# Replacements in a nanobody designed against a Eubacteriales RNA-binding protein

Target sequence: MMERLPFEIGRAVQSRQGRDAGRCFVILQVVDEQFVMMADGLTRKLDHPKKKKVKHLHPKPCKMEGVAEGIASRQLLDSDLRKFLKANGLEIDQPLCKEG

Starting nanobody (VHH) sequence: QVQLVETGGGLVQAGGSLRLSCAASGNISSIDIMGWFRQAPGKQRELVAAIYSSGTIVYADSVKGRFTISRDNTKGSVYLQMNSLKPEDTAVYYCAAYIWDESGRFVDYWGRGTQVTVSS

Here is the predicted structure of the unmutated complex.
Amino acid sequence: MMERLPFEIGRAVQSRQGRDAGRCFVILQVVDEQFVMMADGLTRKLDHPKKKKVKHLHPKPCKMEGVAEGIASRQLLDSDLRKFLKANGLEIDQPLCKEG
Amino acid sequence: QVQLVETGGGLVQAGGSLRLSCAASGNISSIDIMGWFRQAPGKQRELVAAIYSSGTIVYADSVKGRFTISRDNTKGSVYLQMNSLKPEDTAVYYCAAYIWDESGRFVDYWGRGTQVTVSS
Repeated sequence: MMERLPFEIGRAVQSRQGRDAGRCFVILQVVDEQFVMMADGLTRKLDHPKKKKVKHLHPKPCKMEGVAEGIASRQLLDSDLRKFLKANGLEIDQPLCKEG
Repeated sequence: QVQLVETGGGLVQAGGSLRLSCAASGNISSIDIMGWFRQAPGKQRELVAAIYSSGTIVYADSVKGRFTISRDNTKGSVYLQMNSLKPEDTAVYYCAAYIWDESGRFVDYWGRGTQVTVSS
């Protein structure tokens, strides 16, 4: 079964553009049809995440569980984001190669 | 700036119901998350339920199936329907609102709280 990868809270994404190009993040909030809030716990932290257009993001097949709960309860940590990304091979800044 | 005012608390018998309301005023269109916390005497404040502007809802395990959170985004109001109340639900209930502001800073606002007392 082929599934579309939705832009949803907890979804890992890779940025296509700007200062964040090539880096991976976790979606913290879906603002509207065009924008999300995202963080990686390193360059974009939970208390100062980045608002990013979804068209500038590639969704990744992994999703972090418990993000919505952790944000609302104030128990989610920047280190939790870093651990999730590392566990999925996404922590390292990935150069934007033309082949992707 | 956002101001939050809770109403609907009170005394109720075990097994009963209450509906809490929280009215938000000020810059309500920018609120990303609204929710309810509670604090019983001698305990830490804990999340009860939250609702995201995207429609995502979360509940604490202890209230799941008994409490229902809902939100009226046009009024900036959030509601907590509390059914099958137990003495363990006795606490001060606080409304909270969270915003990631234009600079991206995470900012929270809190109401003054409303007392809920469940007698056996």

The target site spans strand residues L28, Q29, V30, M37, K50 and K51, helical residues A68, E69 and I71 to S73, and loop residues I9, L46 to P49 and R74. Numbering is sequential along each chain. The nanobody's CDR2 and framework cover the helical side, CDR1 meets Q29, and CDR3 reaches across the strands and loops.

All structures and binding outcomes here come from computation, not measurement. Each step is compared with the working design, the best so far, which changes only when a replacement is adopted.

## 1. Y52W+R105H

Y52W+R105H scores far below the starting design. In CDR2, Y52 rests against target I9 and A68 and hydrogen-bonds to the A68 backbone, while R105 in CDR3 only grazes target D47 and H48. The variant cannot be placed reliably. Tryptophan may be too bulky, but the two effects cannot be separated.

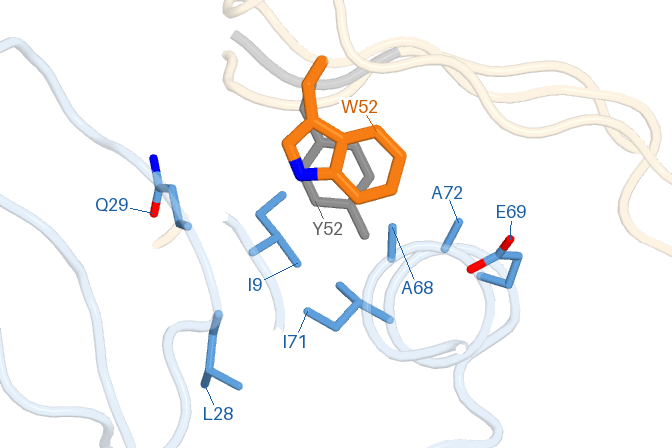
Y52W near target I9, A68 and I71, with the old side chain gray, the new one orange and target residues blue. In every panel, a dashed line is a polar contact in that particular model; the discussion ignores those that don't recur across predictions.

## 2. G104S

G104S in CDR3 is predicted to be harmless, without a gain. Glycine skims target D47, H48 and P49, whereas serine contacts H48 and hydrogen-bonds to the P49 backbone. Nanobody W100 loses its bond to the target L46 backbone, possibly offsetting this. Glycine stays.

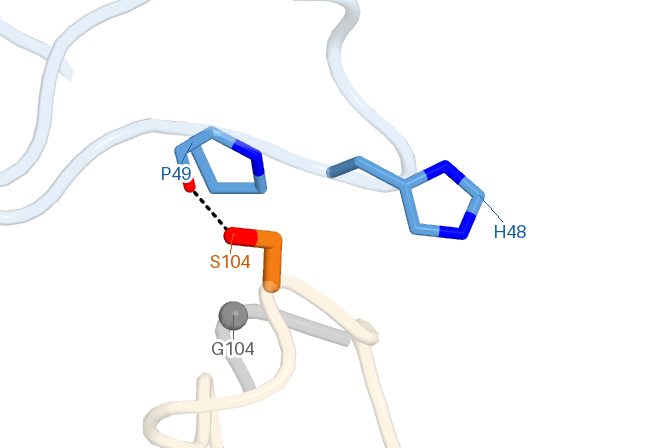
G104S beside target H48 and P49.

## 3. W100Q

W100Q is predicted to diminish binding sharply. This CDR3 tryptophan lies against target L28, Q29, M37, P49 and I71 and hydrogen-bonds to the L46 backbone. With glutamine, no dependable complex emerges. A smaller, polar side chain probably cannot cover this largely hydrophobic patch.

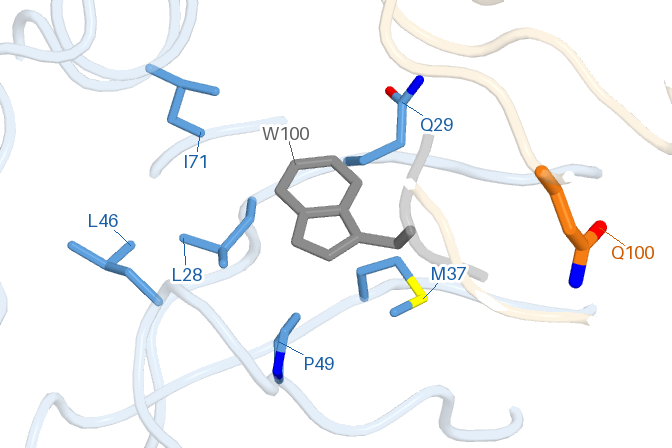
W100Q, laid onto the earlier design's pose, with target L28, M37, P49 and I71.

## 4. Y52F

Y52F outperforms the working design in silico and is adopted. Removing the hydroxyl costs the hydrogen bond to the target A68 backbone, but the ring keeps I9 and A68 and now reaches I71. These nonpolar neighbors appear to reward close packing more than that bond.

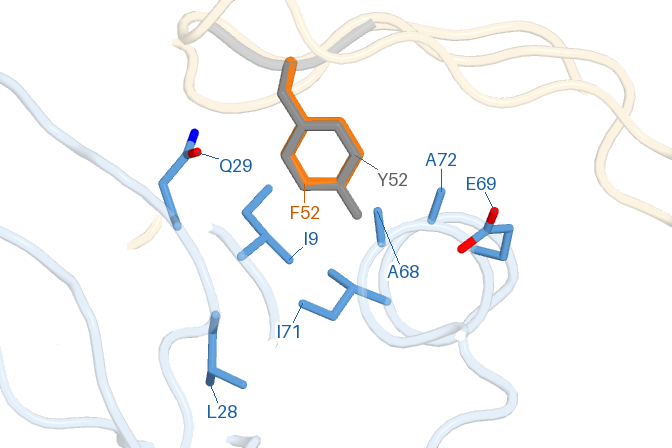
Y52F among target I9, A68 and I71.

## 5. G104N

G104N is predicted to boost binding greatly and joins the working design. Glycine only brushes target M37, D47, H48 and P49, while asparagine settles against M37. It may fill a gap or steady CDR3, although this contact hardly explains so large a gain.

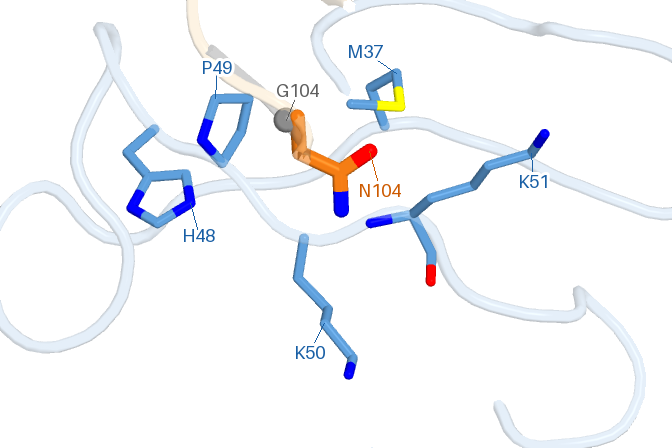
G104N near target M37, H48 and P49.

## 6. F52L

F52L scores far below the working design. Phenylalanine contacts target I9, A68 and I71, but the leucine variant has no trustworthy placement. Hydrophobicity alone seems insufficient, and the flat ring's shape and reach probably matter.

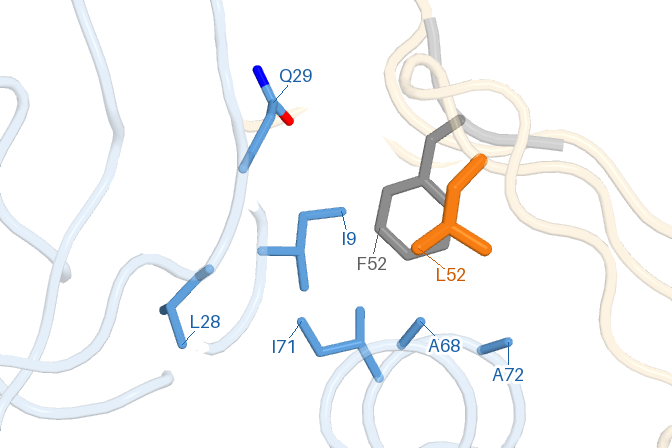
F52L with target I9, A68 and I71.

## 7. F52G

F52G is predicted to be very harmful. It removes the side chain facing target I9, A68 and I71, and the binding mode again becomes uncertain. As with leucine, the likely cause is an inadequately filled space.

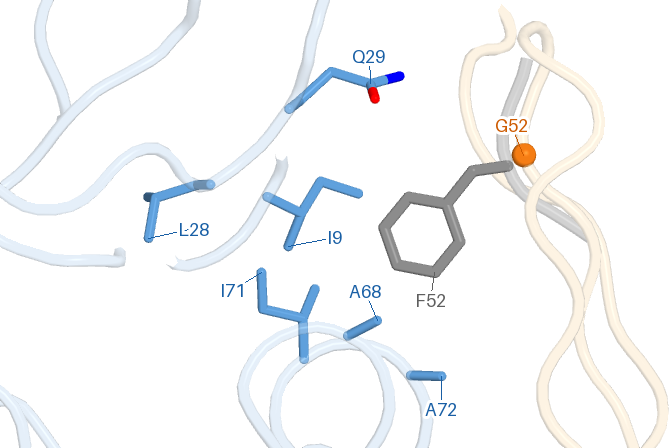
F52G, laid onto the earlier design's pose, near target I9, A68 and I71.

## 8. Y98T+F106A

The CDR3 pair Y98T+F106A underperforms in silico. Y98 leans on target A72 and R74 and bonds to the A72 backbone, whereas threonine offers only a hydrogen bond to R74. F106 contacts target D47 and R74 and shares a backbone hydrogen bond with D47, which alanine scarcely reaches. Contacts also shift in CDR1 and CDR2. Lost aromatic surface is a plausible cause, but neither replacement is isolated.

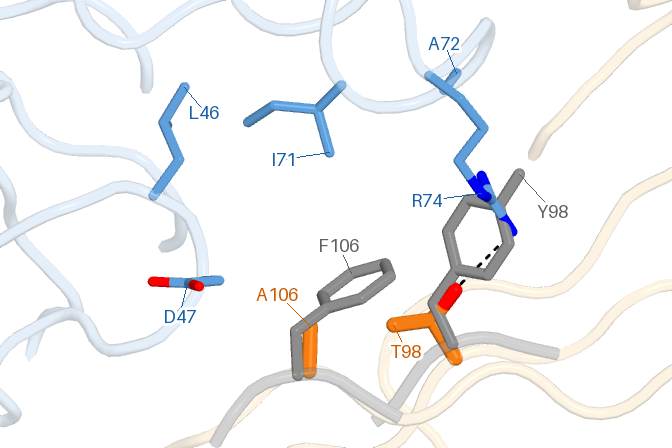
Y98T+F106A near target D47, A72 and R74.

## 9. I33L

With I33L in CDR1, the design scores far lower. Isoleucine makes only marginal contact with target I71, and leucine with Q29 and I71. The contacts do not explain the drop. Isoleucine's branching may support neighboring loops.

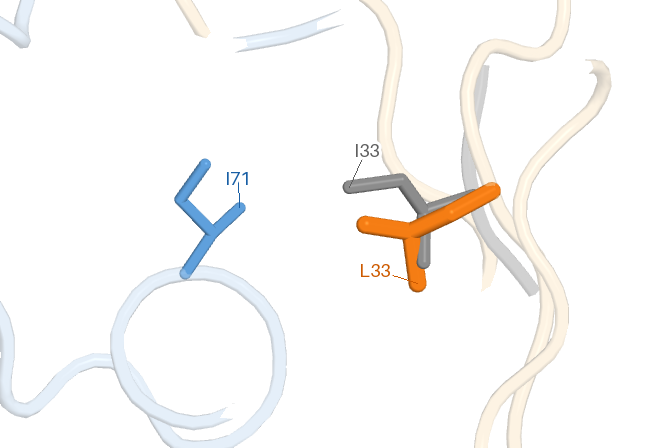
I33L beside target I71.

## 10. N104S

N104S is predicted to diminish binding substantially. Serine gives up target M37 and only skims D47, H48 and P49. Nanobody R105 and F106 also lose their packing against H48 and D47, respectively. Asparagine thus seems to seat this stretch of CDR3 in a way that serine and glycine do not.

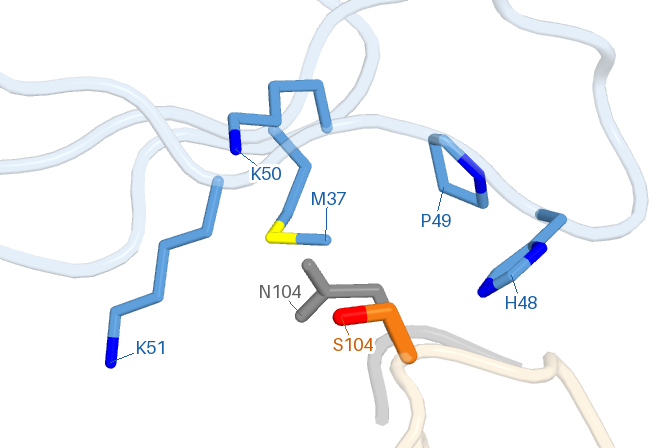
N104S near target M37, H48 and P49.

## 11. D32S+D108W

D32S+D108W scores below the working design. In CDR1, serine replaces a backbone hydrogen bond to target Q29 with another hydrogen bond to that residue. In CDR3, tryptophan lies against target R74 but forfeits aspartate's salt bridge. Nanobody Y98 shifts from target A72 to I71, and S53 loses its bond to Q29. The missing charge pair may matter, though either replacement could contribute.

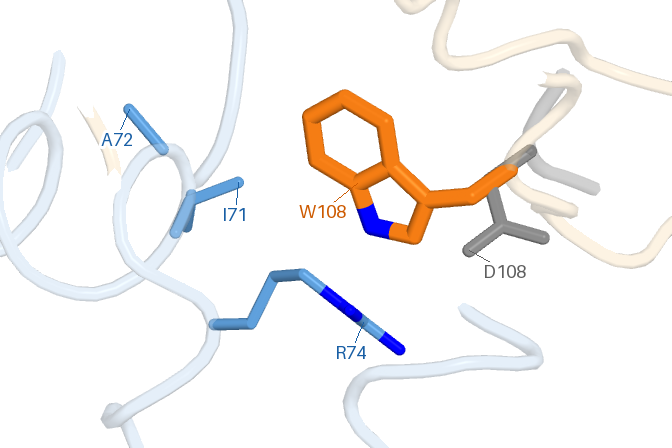
D108W near target I71, A72 and R74.

## 12. D32N

D32N is predicted to be harmful. Both residues make the same backbone hydrogen bond to target Q29, so the contacts leave the result unexplained. Aspartate's charge may help, since serine also removes it in step 11.

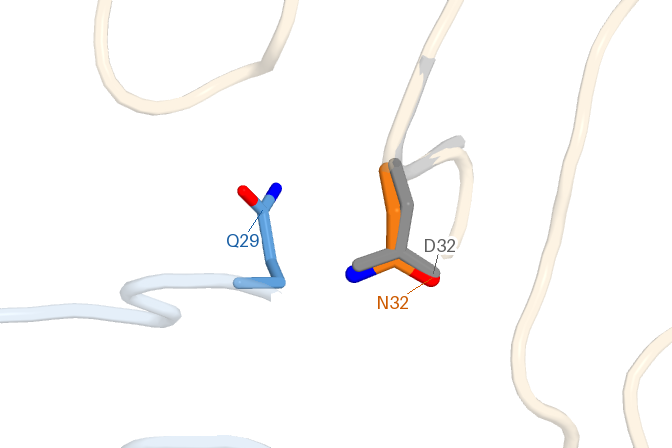
D32N beside target Q29.

## 13. S54G+F106P

S54G+F106P outperforms the working design in silico, and both replacements are carried forward. In CDR2, slight contacts with target I9, Q29 and V30 dwindle to V30 alone. Proline keeps the packing against target D47 but loses R74 and the backbone hydrogen bond. Nanobody F37 gains R74, and Y98 moves from A72 to I71. Proline may stiffen CDR3 in a suitable shape, but the gain belongs to the pair.

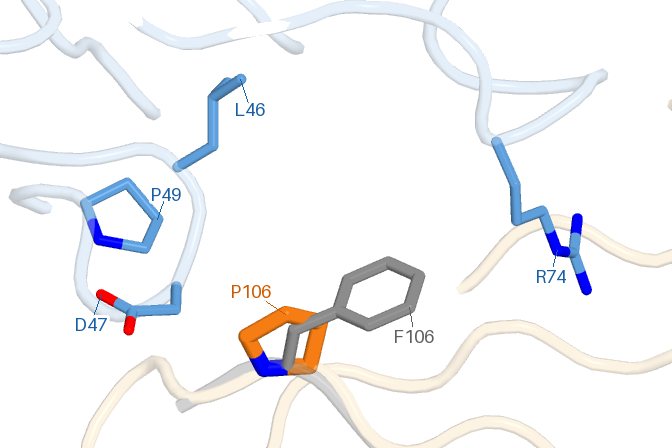
F106P near target D47, P49 and R74.

## 14. D32S+F52Y

D32S+F52Y scores lower despite added hydrogen bonds. S32 bonds to target Q29, which D32 now only grazes. Y52 keeps target I9 and A68 and regains its bond to the A68 backbone. The result agrees with steps 4 and 12, although each replacement's share is unknown.

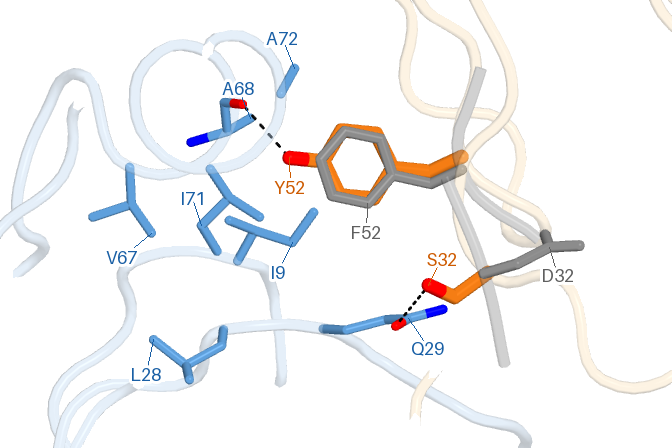
D32S+F52Y with target I9, Q29 and A68.

## 15. W100Y

W100Y underperforms in silico. Tyrosine retains target M37 and P49 but loses Q29 and I71. An aromatic ring apparently preserves the binding mode better than glutamine, yet spanning the patch seems to take tryptophan's larger surface.

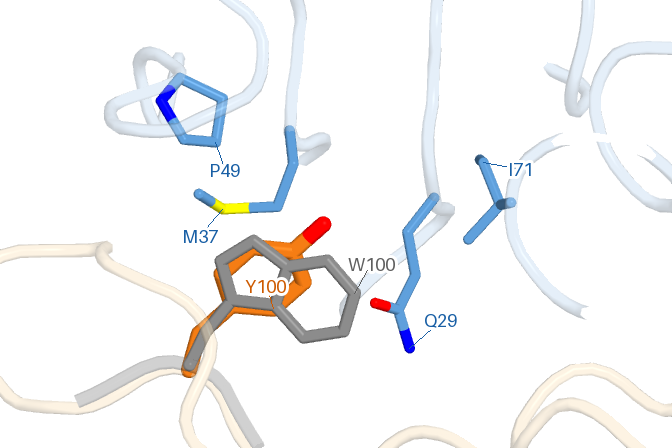
W100Y among target Q29, M37, P49 and I71.

## 16. G54T+I99L

G54T+I99L leaves predicted binding essentially unchanged and is not adopted. Threonine firms up glycine's faint contact with target V30, while neither residue at CDR3 position 99 consistently meets the target. Both positions may be tolerant, unless their effects cancel.

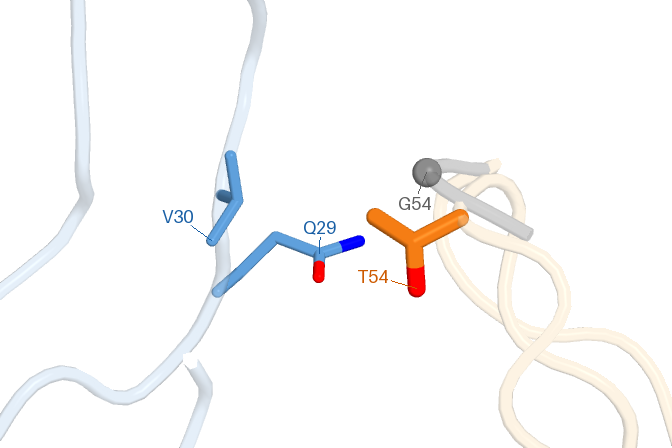
G54T beside target Q29 and V30.

## 17. W100Y+S103A

W100Y+S103A scores far below the working design. Tyrosine again loses target Q29 and I71, although nanobody D32 now contacts Q29. In CDR3, A103 only brushes target H48, and the backbone hydrogen bond seen with serine disappears. The drop exceeds that of W100Y alone, suggesting that serine helps shape the loop for this bond.

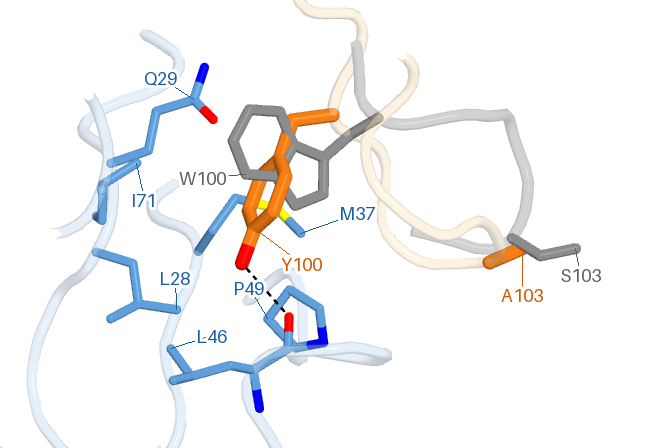
W100Y+S103A with target Q29, M37, P49 and I71.

## The best design and what the target favors

The best design carries Y52F+S54G+G104N+F106P. It scores far above the start, with a confidently predicted interface.

Final sequence: QVQLVETGGGLVQAGGSLRLSCAASGNISSIDIMGWFRQAPGKQRELVAAIFSGGTIVYADSVKGRFTISRDNTKGSVYLQMNSLKPEDTAVYYCAAYIWDESNRPVDYWGRGTQVTVSS

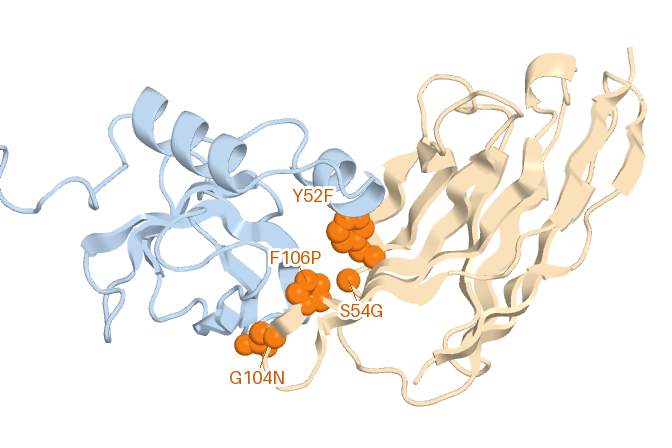
The final complex, with the target pale blue, the nanobody pale orange and side chains that differ from the start as orange spheres.

The predictions favor aromatic side chains fitted to the target's nonpolar patches: tryptophan at nanobody position 100, across target Q29, M37, P49 and I71, and phenylalanine at 52, against I9 and A68. Nanobody F37, L47, T56 and V58 extend this cover around the helix and I9, though none is varied here.

In CDR3, the predictions favor asparagine at 104 against target M37, with S103 and R105 hydrogen-bonding to H48. Proline at 106 meets target D47 and is favored together with glycine at 54. Y98 against target I71 and R74, and the D108 salt bridge to R74, appear worth keeping, on evidence from paired replacements only.

The predictions argue against smaller side chains at 100, nonaromatic ones at 52, glycine or serine at 104, and leucine at 33 or a neutral residue at 32, even though CDR1 hardly meets the target. An extra hydrogen bond alone is a poor guide here, and predicted binding appears to depend more on side-chain fit and loop shape.